# Editing an antibody against a UPF0223 family protein

The target is a UPF0223 family protein from Lapidilactobacillus: MEHNYSYPLDPDWSTAEILLVMHLYNLVEVAYEHQVNVAEFRNVWHEYTYFYPAKMDQRRLDHEFNAVSGYSIYRVQQAVQKAAPNQKTITMK

The starting antibody Fv, with heavy (HC) and light (LC) chains each numbered sequentially: VH: EVQLVESGGGLVQPGGSLRLSCAASGFTALYYAFHWVRQAPGKGLEWVAYINTENGGTSYADSVKGRFTISADTSKNTAYLQMNSLRAEDTAVYYCARSFLSKRKGYDLNYWGQGTLVTVSS VL: DIQMTQSPSSLSASVGDRVTITCRASQSISDYLAWYQQKPGKAPKLLIYSASTLYSGVPSRFSGSRSGTDFTLTISSLQPEDFATYYCQQSKSLPLTFGQGTKVEIK

Computed backbone of the complex, before any changes:
């Protein structure tokens, strides 16, 4: 499960903001490579959208992460939104 | 889930002291700022104190400078407010709240505890 | 220090009414303005941050706007659960300062 790419990070972010975004990236990787916990993803997504509320910024970050990883933040969020109430994990294809 | 839980409130005589605690869970305290905000009965919100847990920087409202000390113990994920030389006008519900440390984000208070009541009365 | 002047101090309204609350900063705070809702015996809850950005989980009937140093919270169609006290807060610099609050009561 080692990744040979660098996370796209903004040097103007605080340490807390960097850790939050790195946590989001890791959960997206886990969703594609294993299975991600729905509750954990929802909590991180809530903080991320509070930190980074503009849709254009979120779309840019999704594009940048997709360029290095091949994974889509947005598609994982959509899958989490569609999860059944008792569904504890999701896996992306 | 992010939670802030205050404790340590109670009844105290003028001139007395209390120490409030704010226990944080669901995030590491090290990379965030803690605030204390108080509300006297029937009154509005008054910001009291701030600590930057990353560098230890603090700030206080003029009404409490020299009497109150905010601190944090990151190993316990807890912030504290030491209140000395208490006065009747310090009677309030004391809330703990969290903000990001980023200049770009500012000091919005997105998580609050439920508060702890401090009553300063003879 | 940045002073926040909030008005009105109270208002009476009926369910379904459009409600506006205003807040003025004593100096430029850019978009660093938050709105909070507080019900009796409860902690404040963040509604709006960055002047106009709706916090996640807050109903879309709440909106915020800015014109210079003047800020407005609007509730487009007041609901029974919206009877509460509302506060603005400048989030730009320490010391943080709040408006005096606006109590929204049932008519």
């Amino acid at each position: 499960m080692e990744h040979n790419y660098s996370y796209p990070l903004d040097p103007d972010w605080s340490t807390a903001e960097i850790l939050l975004v790195m946590h989001l990236y890791n959960l997206v990787e886990v969703a594609y490579e294993h299975q991600v916990n729905v509750a954990e993803f929802r909590n991180v997504w809530h903080e991320y959208t509070y930190f980074y509320p503009a849709k254009m910024d979120q779309r840019r970050l999704d594009h940048e992460f997709n360029a290095v990883s091949g994974y889509s933040i947005y598609r994982v969020q959509q899958a989490v939104q569609k999860a059944a109430p008792n569904q504890k994990t999701i896996t992306m294809k | 889930e992010v939670q802030l839980v205050e404790s340590g409130g109670g009844l105290v005589q003028p001139g007395g002291s209390l120490r409030l605690s704010c226990a944080a869970s669901g995030f590491t305290a090290l990379y965030y700022a803690f605030h204390w905000v108080r509300q006297a009965p029937g009154k509005g919100l008054e910001w009291v104190a701030y600590i930057n847990t990353e560098n230890g920087g603090t700030s206080y409202a003029d009404s409490v400078k020299g009497r109150f000390t905010i601190s944090a113990d990151t190993s316990k994920n807890t912030a504290y407010l030491q209140m000395n030389s208490l006065r009747a006008e310090d009677t309030a519900v004391y809330y703990c709240a969290r903000s990001f440390l980023s200049k770009r984000k500012g000091y919005d208070l997105n998580y609050w505890g439920q508060g702890t009541l401090v009553t300063v009365s003879s | 220090d940045i002073q926040m002047t909030q008005s009105p101090s109270s208002l009476s309204a009926s369910v379904g009414d459009r409600v506006t609350i205003t807040c003025r900063a004593s100096q430029s705070i850019s978009d660093y303005l938050a709105w909070y809702q507080q019900k009796p015996g409860k902690a404040p809850k963040l509604l709006i941050y960055s002047a106009s950005t709706l916090y996640s989980g807050v109903p879309s009937r709440f909106s915020g706007s800015r014109s210079g140093t003047d800020f407005t919270l609007t509730i487009s169609s007041l609901q029974p659960e919206d009877f509460a006290t509302y506060y603005c807060q400048q989030s730009k610099s320490l010391p943080l300062t709040f408006g005096q609050g606006t109590k929204v009561e049932i008519k």

Every structure and binding outcome here is a computed prediction, and nothing has been measured.

## The HC CDR3 loop

The first mutant combines K105L and N110D in HC CDR3. Lys105 starts out against target Tyr50 and Phe51, and Asn110 against the same tyrosine. Introducing the pair raises predicted affinity, and this becomes the working design.

Both new residues touch target Tyr50. HC Phe100 shifts from that ring to target Glu17 and Leu20, and HC Tyr32 gains a hydrogen bond to target Glu47. Leucine plausibly suits the aromatic patch better than a charged lysine, whereas Asp110 brings a like charge close to Glu47, but neither edit is tested alone.

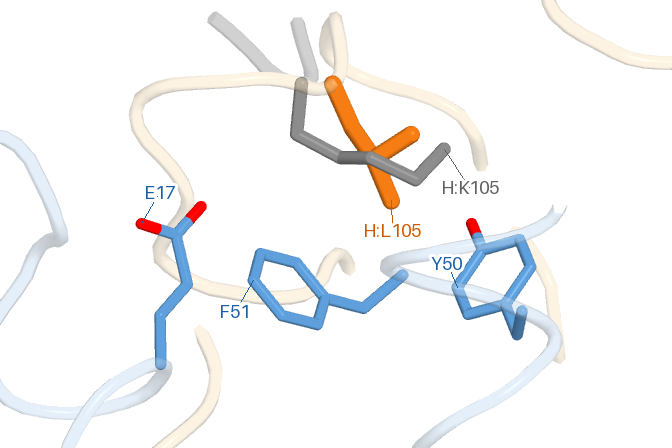
HC K105L, with the old side chain in gray, the new one in orange, and target Glu17, Tyr50 and Phe51 in blue. Dashes in these pictures mark polar contacts in a single prediction; some don't hold up in repeat predictions, and the text doesn't count them.

Next comes HC R98K, at the base of the loop, where arginine forms a salt bridge with target Glu47. In the prediction, this mutant seems to bind more strongly than the working design, so the edit is kept.

Lys98 only grazes Glu47, which now hydrogen-bonds to HC Tyr111 instead of HC Tyr32. HC Arg104 also gains a hydrogen bond to the backbone of target Phe51. The benefit may come from these rearrangements, since the lysine itself makes so little contact.

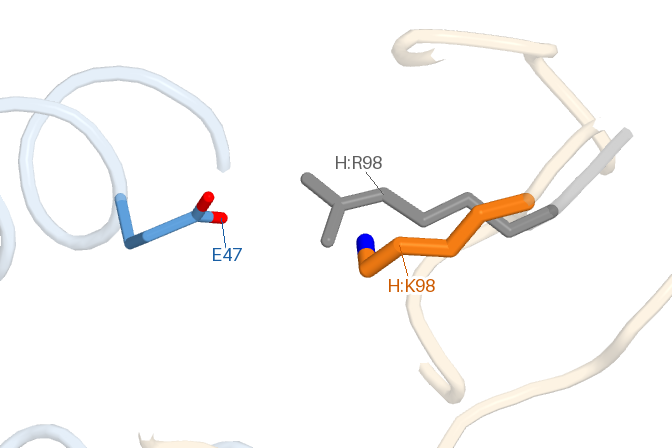
HC R98K beside target Glu47.

## LC CDR2 and the neighboring HC loop

LC Y49F and T53I arrive together. Framework residue Tyr49 rests on target Tyr50 and hydrogen-bonds to its backbone, while Thr53, in CDR2, touches target Pro53. From what the model says, the pair likely diminishes binding sharply, and it is dropped.

The mutant has no reliable placement on the target. Phenylalanine lacks the hydroxyl for that backbone bond, a plausible cost, though the bulkier isoleucine could also contribute.

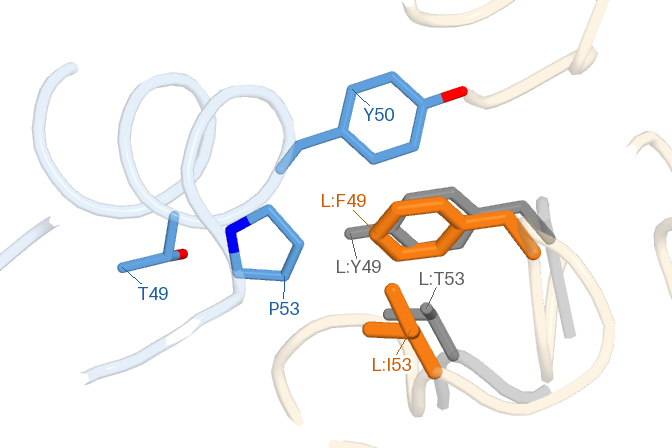
LC Y49F and T53I with target Thr49, Tyr50 and Pro53.

HC K103W changes a CDR3 lysine that lies along target Trp13 and Ser14 and bonds through its backbone to target Glu17. Upon this edit, the complex is predicted to form far less readily, so lysine stays.

No dependable structure emerges. A rigid indole may simply not fit where a slim, flexible side chain follows the target's loop.

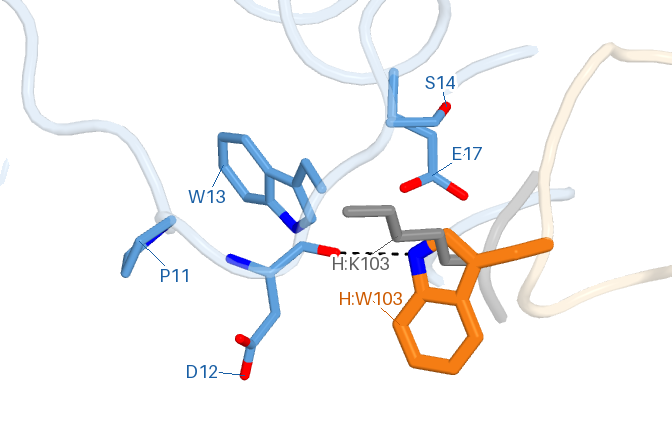
HC K103W near target Trp13, Ser14 and Glu17.

The next mutant pairs HC D110W with LC Y55E. Asp110 touches target Tyr50 near Glu47, while Tyr55, in CDR2, hydrogen-bonds to target His46 and leans on both His46 and Tyr50. After these edits, the binder is expected to show a large loss in affinity relative to the working design, and neither is kept.

The model cannot place it with confidence. Any relief from removing the like charge is apparently outweighed, perhaps by tryptophan's bulk or the loss of the tyrosine ring.

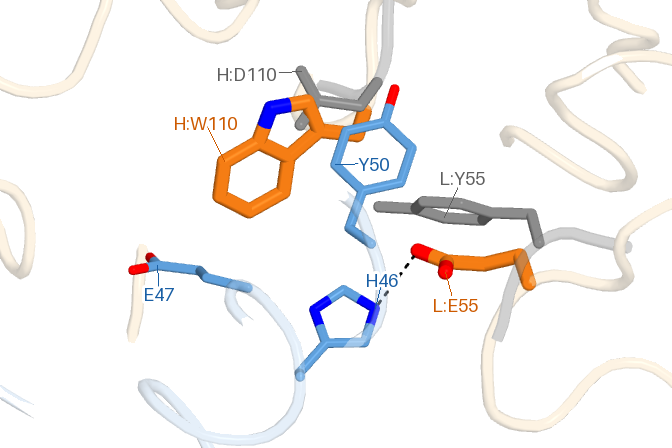
HC D110W and LC Y55E with target His46, Glu47 and Tyr50.

LC Y49I, on its own, replaces the tyrosine that contacts target Tyr50 and bonds to its backbone. Introducing it greatly lowers predicted affinity, and the working design stands.

The new contacts are too uncertain to read, but this loss belongs to a single position. Isoleucine offers neither the ring nor the hydroxyl, suggesting that at least one of them matters.

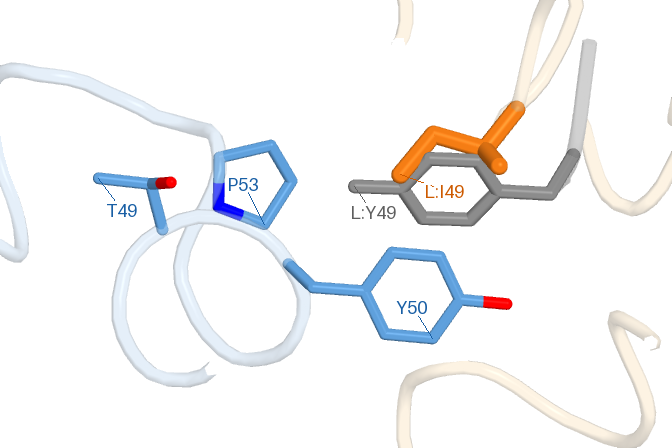
LC Y49I with target Thr49, Tyr50 and Pro53.

## The target's aromatic patch and its surroundings

HC L105D and D108Y both fall in CDR3. In the working design, Leu105 covers target Tyr50 and Phe51, while Asp108 just brushes Tyr50. This mutant seems, as modelled, to bind far less strongly, and it is set aside.

Its position on the target is unresolved. Pressing a carboxylate against aromatic rings is probably costly, although the added tyrosine may share the blame.

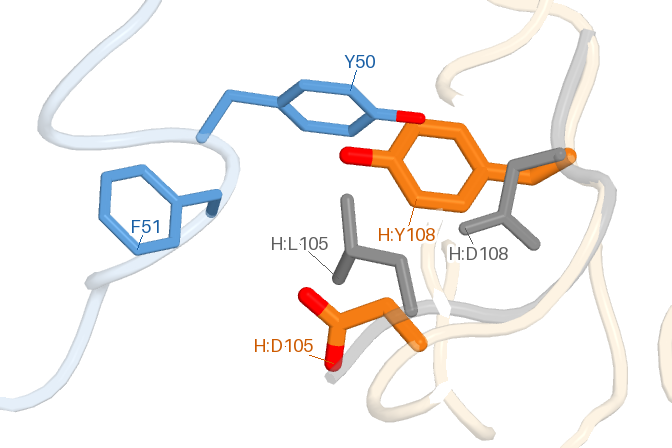
HC L105D and D108Y, overlaid on the earlier design's pose, with target Tyr50 and Phe51.

HC L30V shortens a CDR1 leucine that touches target Leu19, and HC D108K reverses a charge at the fringe of target Tyr50. According to the model, the pair likely weakens binding greatly, so both are discarded.

Without a trustworthy complex, the cause stays open. Valine may fall short of Leu19, or lysine may unsettle an already basic CDR3.

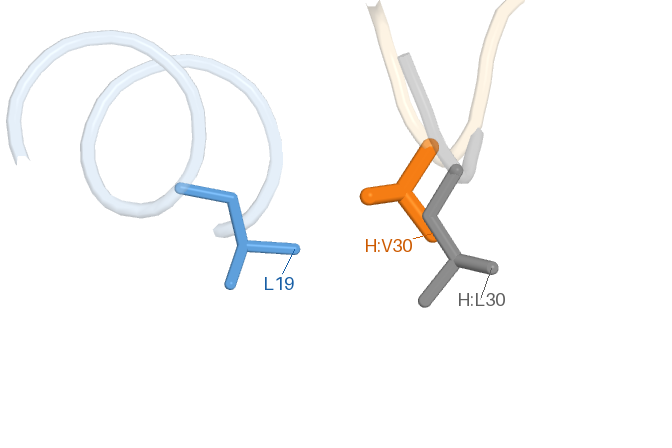
HC L30V, overlaid on the earlier design's pose, with target Leu19.

LC Y55F and S56E alter adjacent CDR2 residues. Tyr55 sits against target His46 and Tyr50 and hydrogen-bonds to the histidine, which Ser56 scarcely reaches. Upon these edits, the complex is expected to form much less readily, and the working design is unchanged.

The prediction settles on no clear arrangement. Both replacements tried at LC position 55 remove the tyrosine hydroxyl, which hints that its bond matters, but both mutants also add a glutamate to this loop.

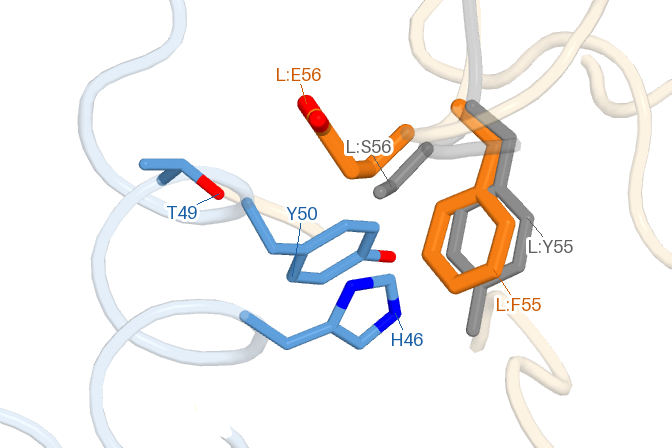
LC Y55F and S56E with target His46, Thr49 and Tyr50.

HC L105I swaps the leucine on target Tyr50 and Phe51 for its isomer. After this edit, the binder shows roughly the same computed affinity as the working design, which keeps its leucine.

Isoleucine reaches both rings, although HC Tyr111 loses its hydrogen bond to target Glu47. The patch appears to accept either branching pattern in a nonpolar side chain of this size.

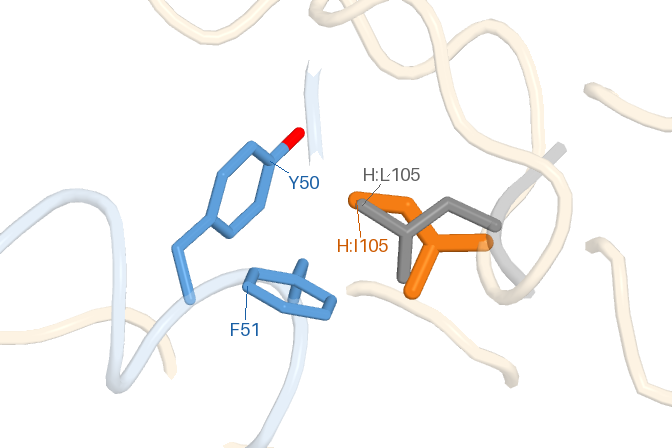
HC L105I against target Tyr50 and Phe51.

HC L101I comes with LC Y49L. Leu101, in CDR3, bonds through its backbone to target Ser14, and Tyr49 holds target Tyr50. Introducing both lowers predicted affinity steeply, and neither is carried forward.

There is no credible pose to inspect. The result fits the other losses at LC position 49, all of which remove the tyrosine's hydrogen bond, so it says little about Ile101.

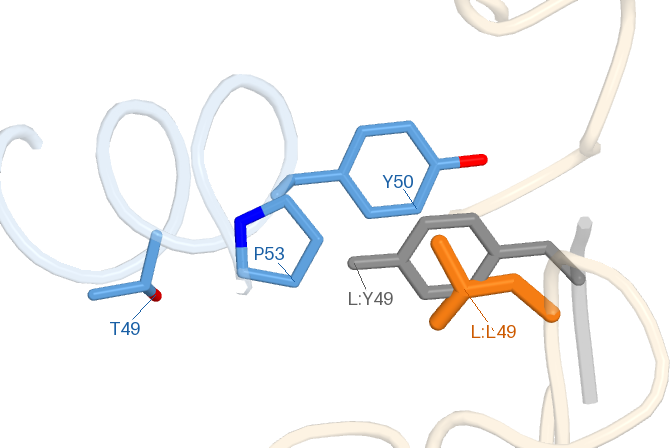
LC Y49L with target Thr49, Tyr50 and Pro53.

## HC loops along the target's helices

HC Y31M and E54L edit CDR1 and CDR2. Tyr31 lies against target Thr15 and Leu19, and Glu54 hydrogen-bonds to Thr15. The modelled mutant seems to bind much more weakly than the working design and is dropped.

Its binding geometry is uncertain. Leucine cannot replace glutamate's hydrogen bond, and methionine lacks tyrosine's flat face, so either edit could be responsible.

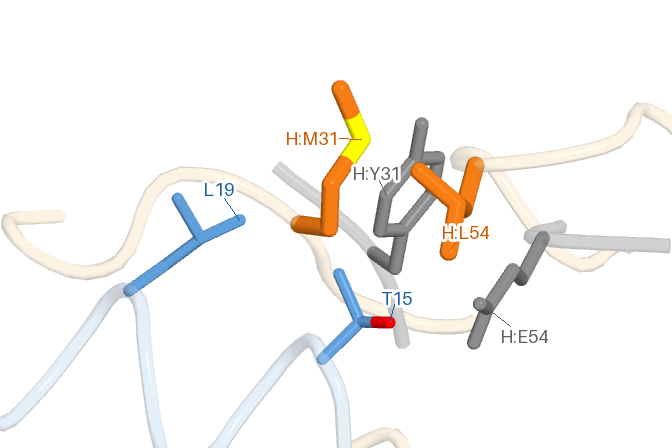
HC Y31M and E54L with target Thr15 and Leu19.

HC K98L and F100Y return to CDR3. Lys98 has only glancing contact with target Glu47, whereas Phe100 nestles among target Ala16, Glu17, Leu20 and Phe51. From what the model says, the pair likely diminishes binding severely, and the earlier residues stay.

No convincing complex is found. A hydroxyl may be unwelcome in that largely nonpolar pocket, or removing the lysine may leave the charges of HC Asp110 and target Glu47 less well balanced.

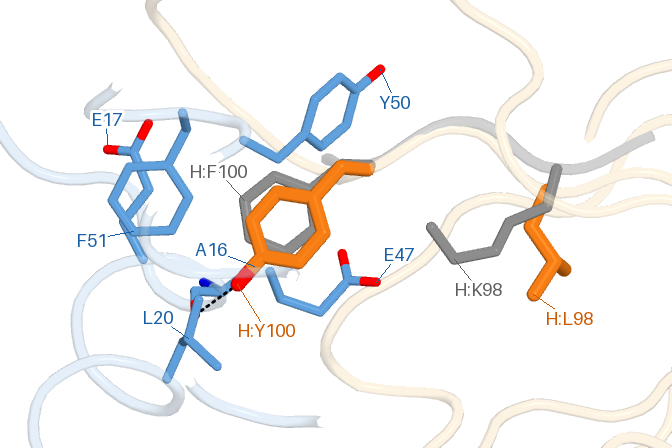
HC F100Y and K98L with target Ala16, Glu17, Leu20, Glu47 and Phe51.

HC Y31A removes the ring that meets target Thr15 and Leu19, while HC D108T replaces the aspartate skirting target Tyr50. Upon these edits, the complex is predicted to form far less readily, so neither is adopted.

Ala31 now touches target Ala16, and Thr108 meets Tyr50. Elsewhere, HC Lys103 loses contact with target Trp13, and HC Tyr111 loses its bond to target Glu47. Alanine may cover the helix too thinly, but every mutant that changes Asp108 also fares poorly, so that residue might support the loop's shape.

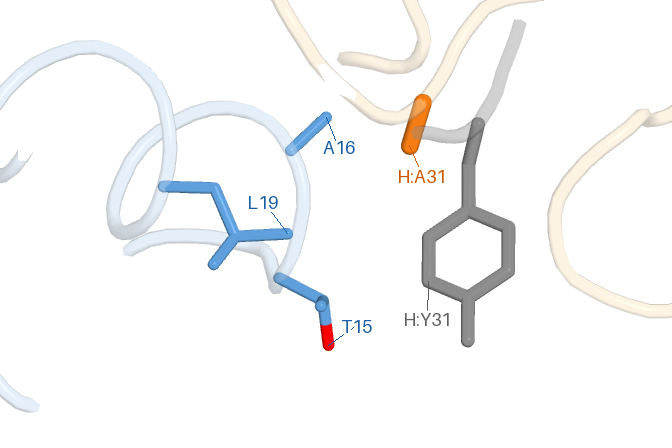
HC Y31A with target Thr15, Ala16 and Leu19.

HC T28V and Y32F both sit in CDR1. Thr28 skims target His23, Asn43 and Val44, and Tyr32 has no consistent target contact in the working design. After these edits, the binder shows a gain in predicted affinity, and both are kept.

Val28 settles against target Asn43 and Val44, and HC Glu54 adds packing against target Thr15. Phe32 still has no regular partner on the target. Trading threonine's hydroxyl for a methyl plausibly improves the fit beside Val44, though the two edits' effects cannot be separated.

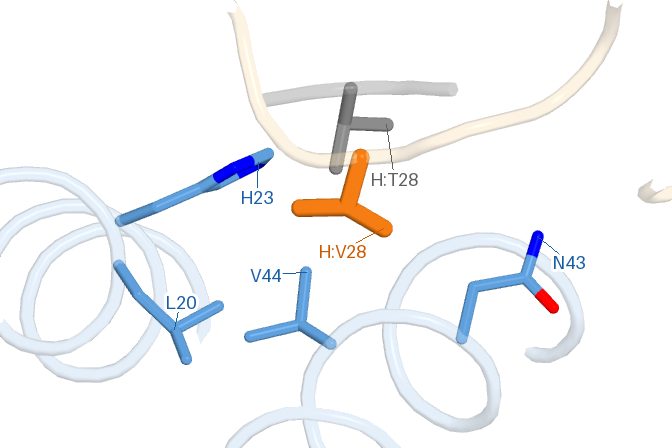
HC T28V with target Leu20, His23, Asn43 and Val44.

## The whole interface

The best design carries HC T28V, Y32F, R98K, K105L and N110D, with the LC unchanged. It is predicted to bind far better than the starting Fv, with moderate confidence in the modelled interface.

Its sequence is: VH: EVQLVESGGGLVQPGGSLRLSCAASGFVALYFAFHWVRQAPGKGLEWVAYINTENGGTSYADSVKGRFTISADTSKNTAYLQMNSLRAEDTAVYYCAKSFLSKRLGYDLDYWGQGTLVTVSS VL: DIQMTQSPSSLSASVGDRVTITCRASQSISDYLAWYQQKPGKAPKLLIYSASTLYSGVPSRFSGSRSGTDFTLTISSLQPEDFATYYCQQSKSLPLTFGQGTKVEIK

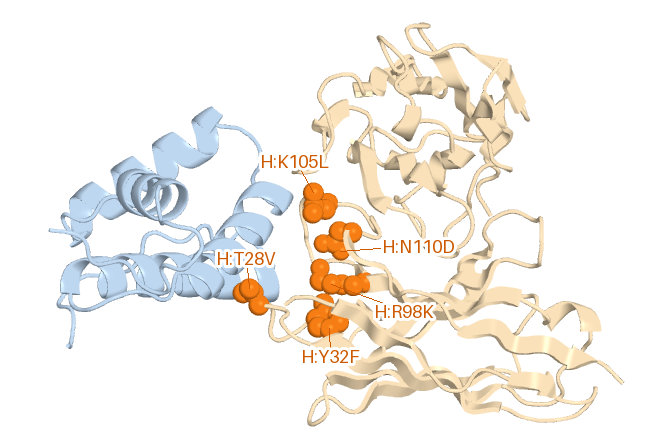
The final complex, with the target in pale blue, the binder in pale orange, and side chains that differ from the start as orange spheres.

The predictions favor nonpolar side chains on the target's helices: phenylalanine at HC 100 among target Ala16, Leu20 and Phe51, leucine or isoleucine at HC 105 over target Tyr50 and Phe51, and probably valine at HC 28 beside target Val44. They also favor tyrosines at LC 49 and 55, which combine packing with hydrogen bonds to target Tyr50 and His46, respectively. The evidence is more direct for LC 49.

Polar contacts complete the modelled interface. HC residues 101 to 103 hydrogen-bond to target Ser14 and Glu17, HC Glu54 bonds to target Thr15, and HC Arg104 forms a salt bridge with target Asp57.

The clearest things to avoid are tryptophan at HC 103 and an aliphatic residue at LC 49. Paired edits also argue, less directly, against a negative charge at HC 105, a hydroxyl at HC 100, and replacing HC Tyr31, HC Asp108 or LC Tyr55.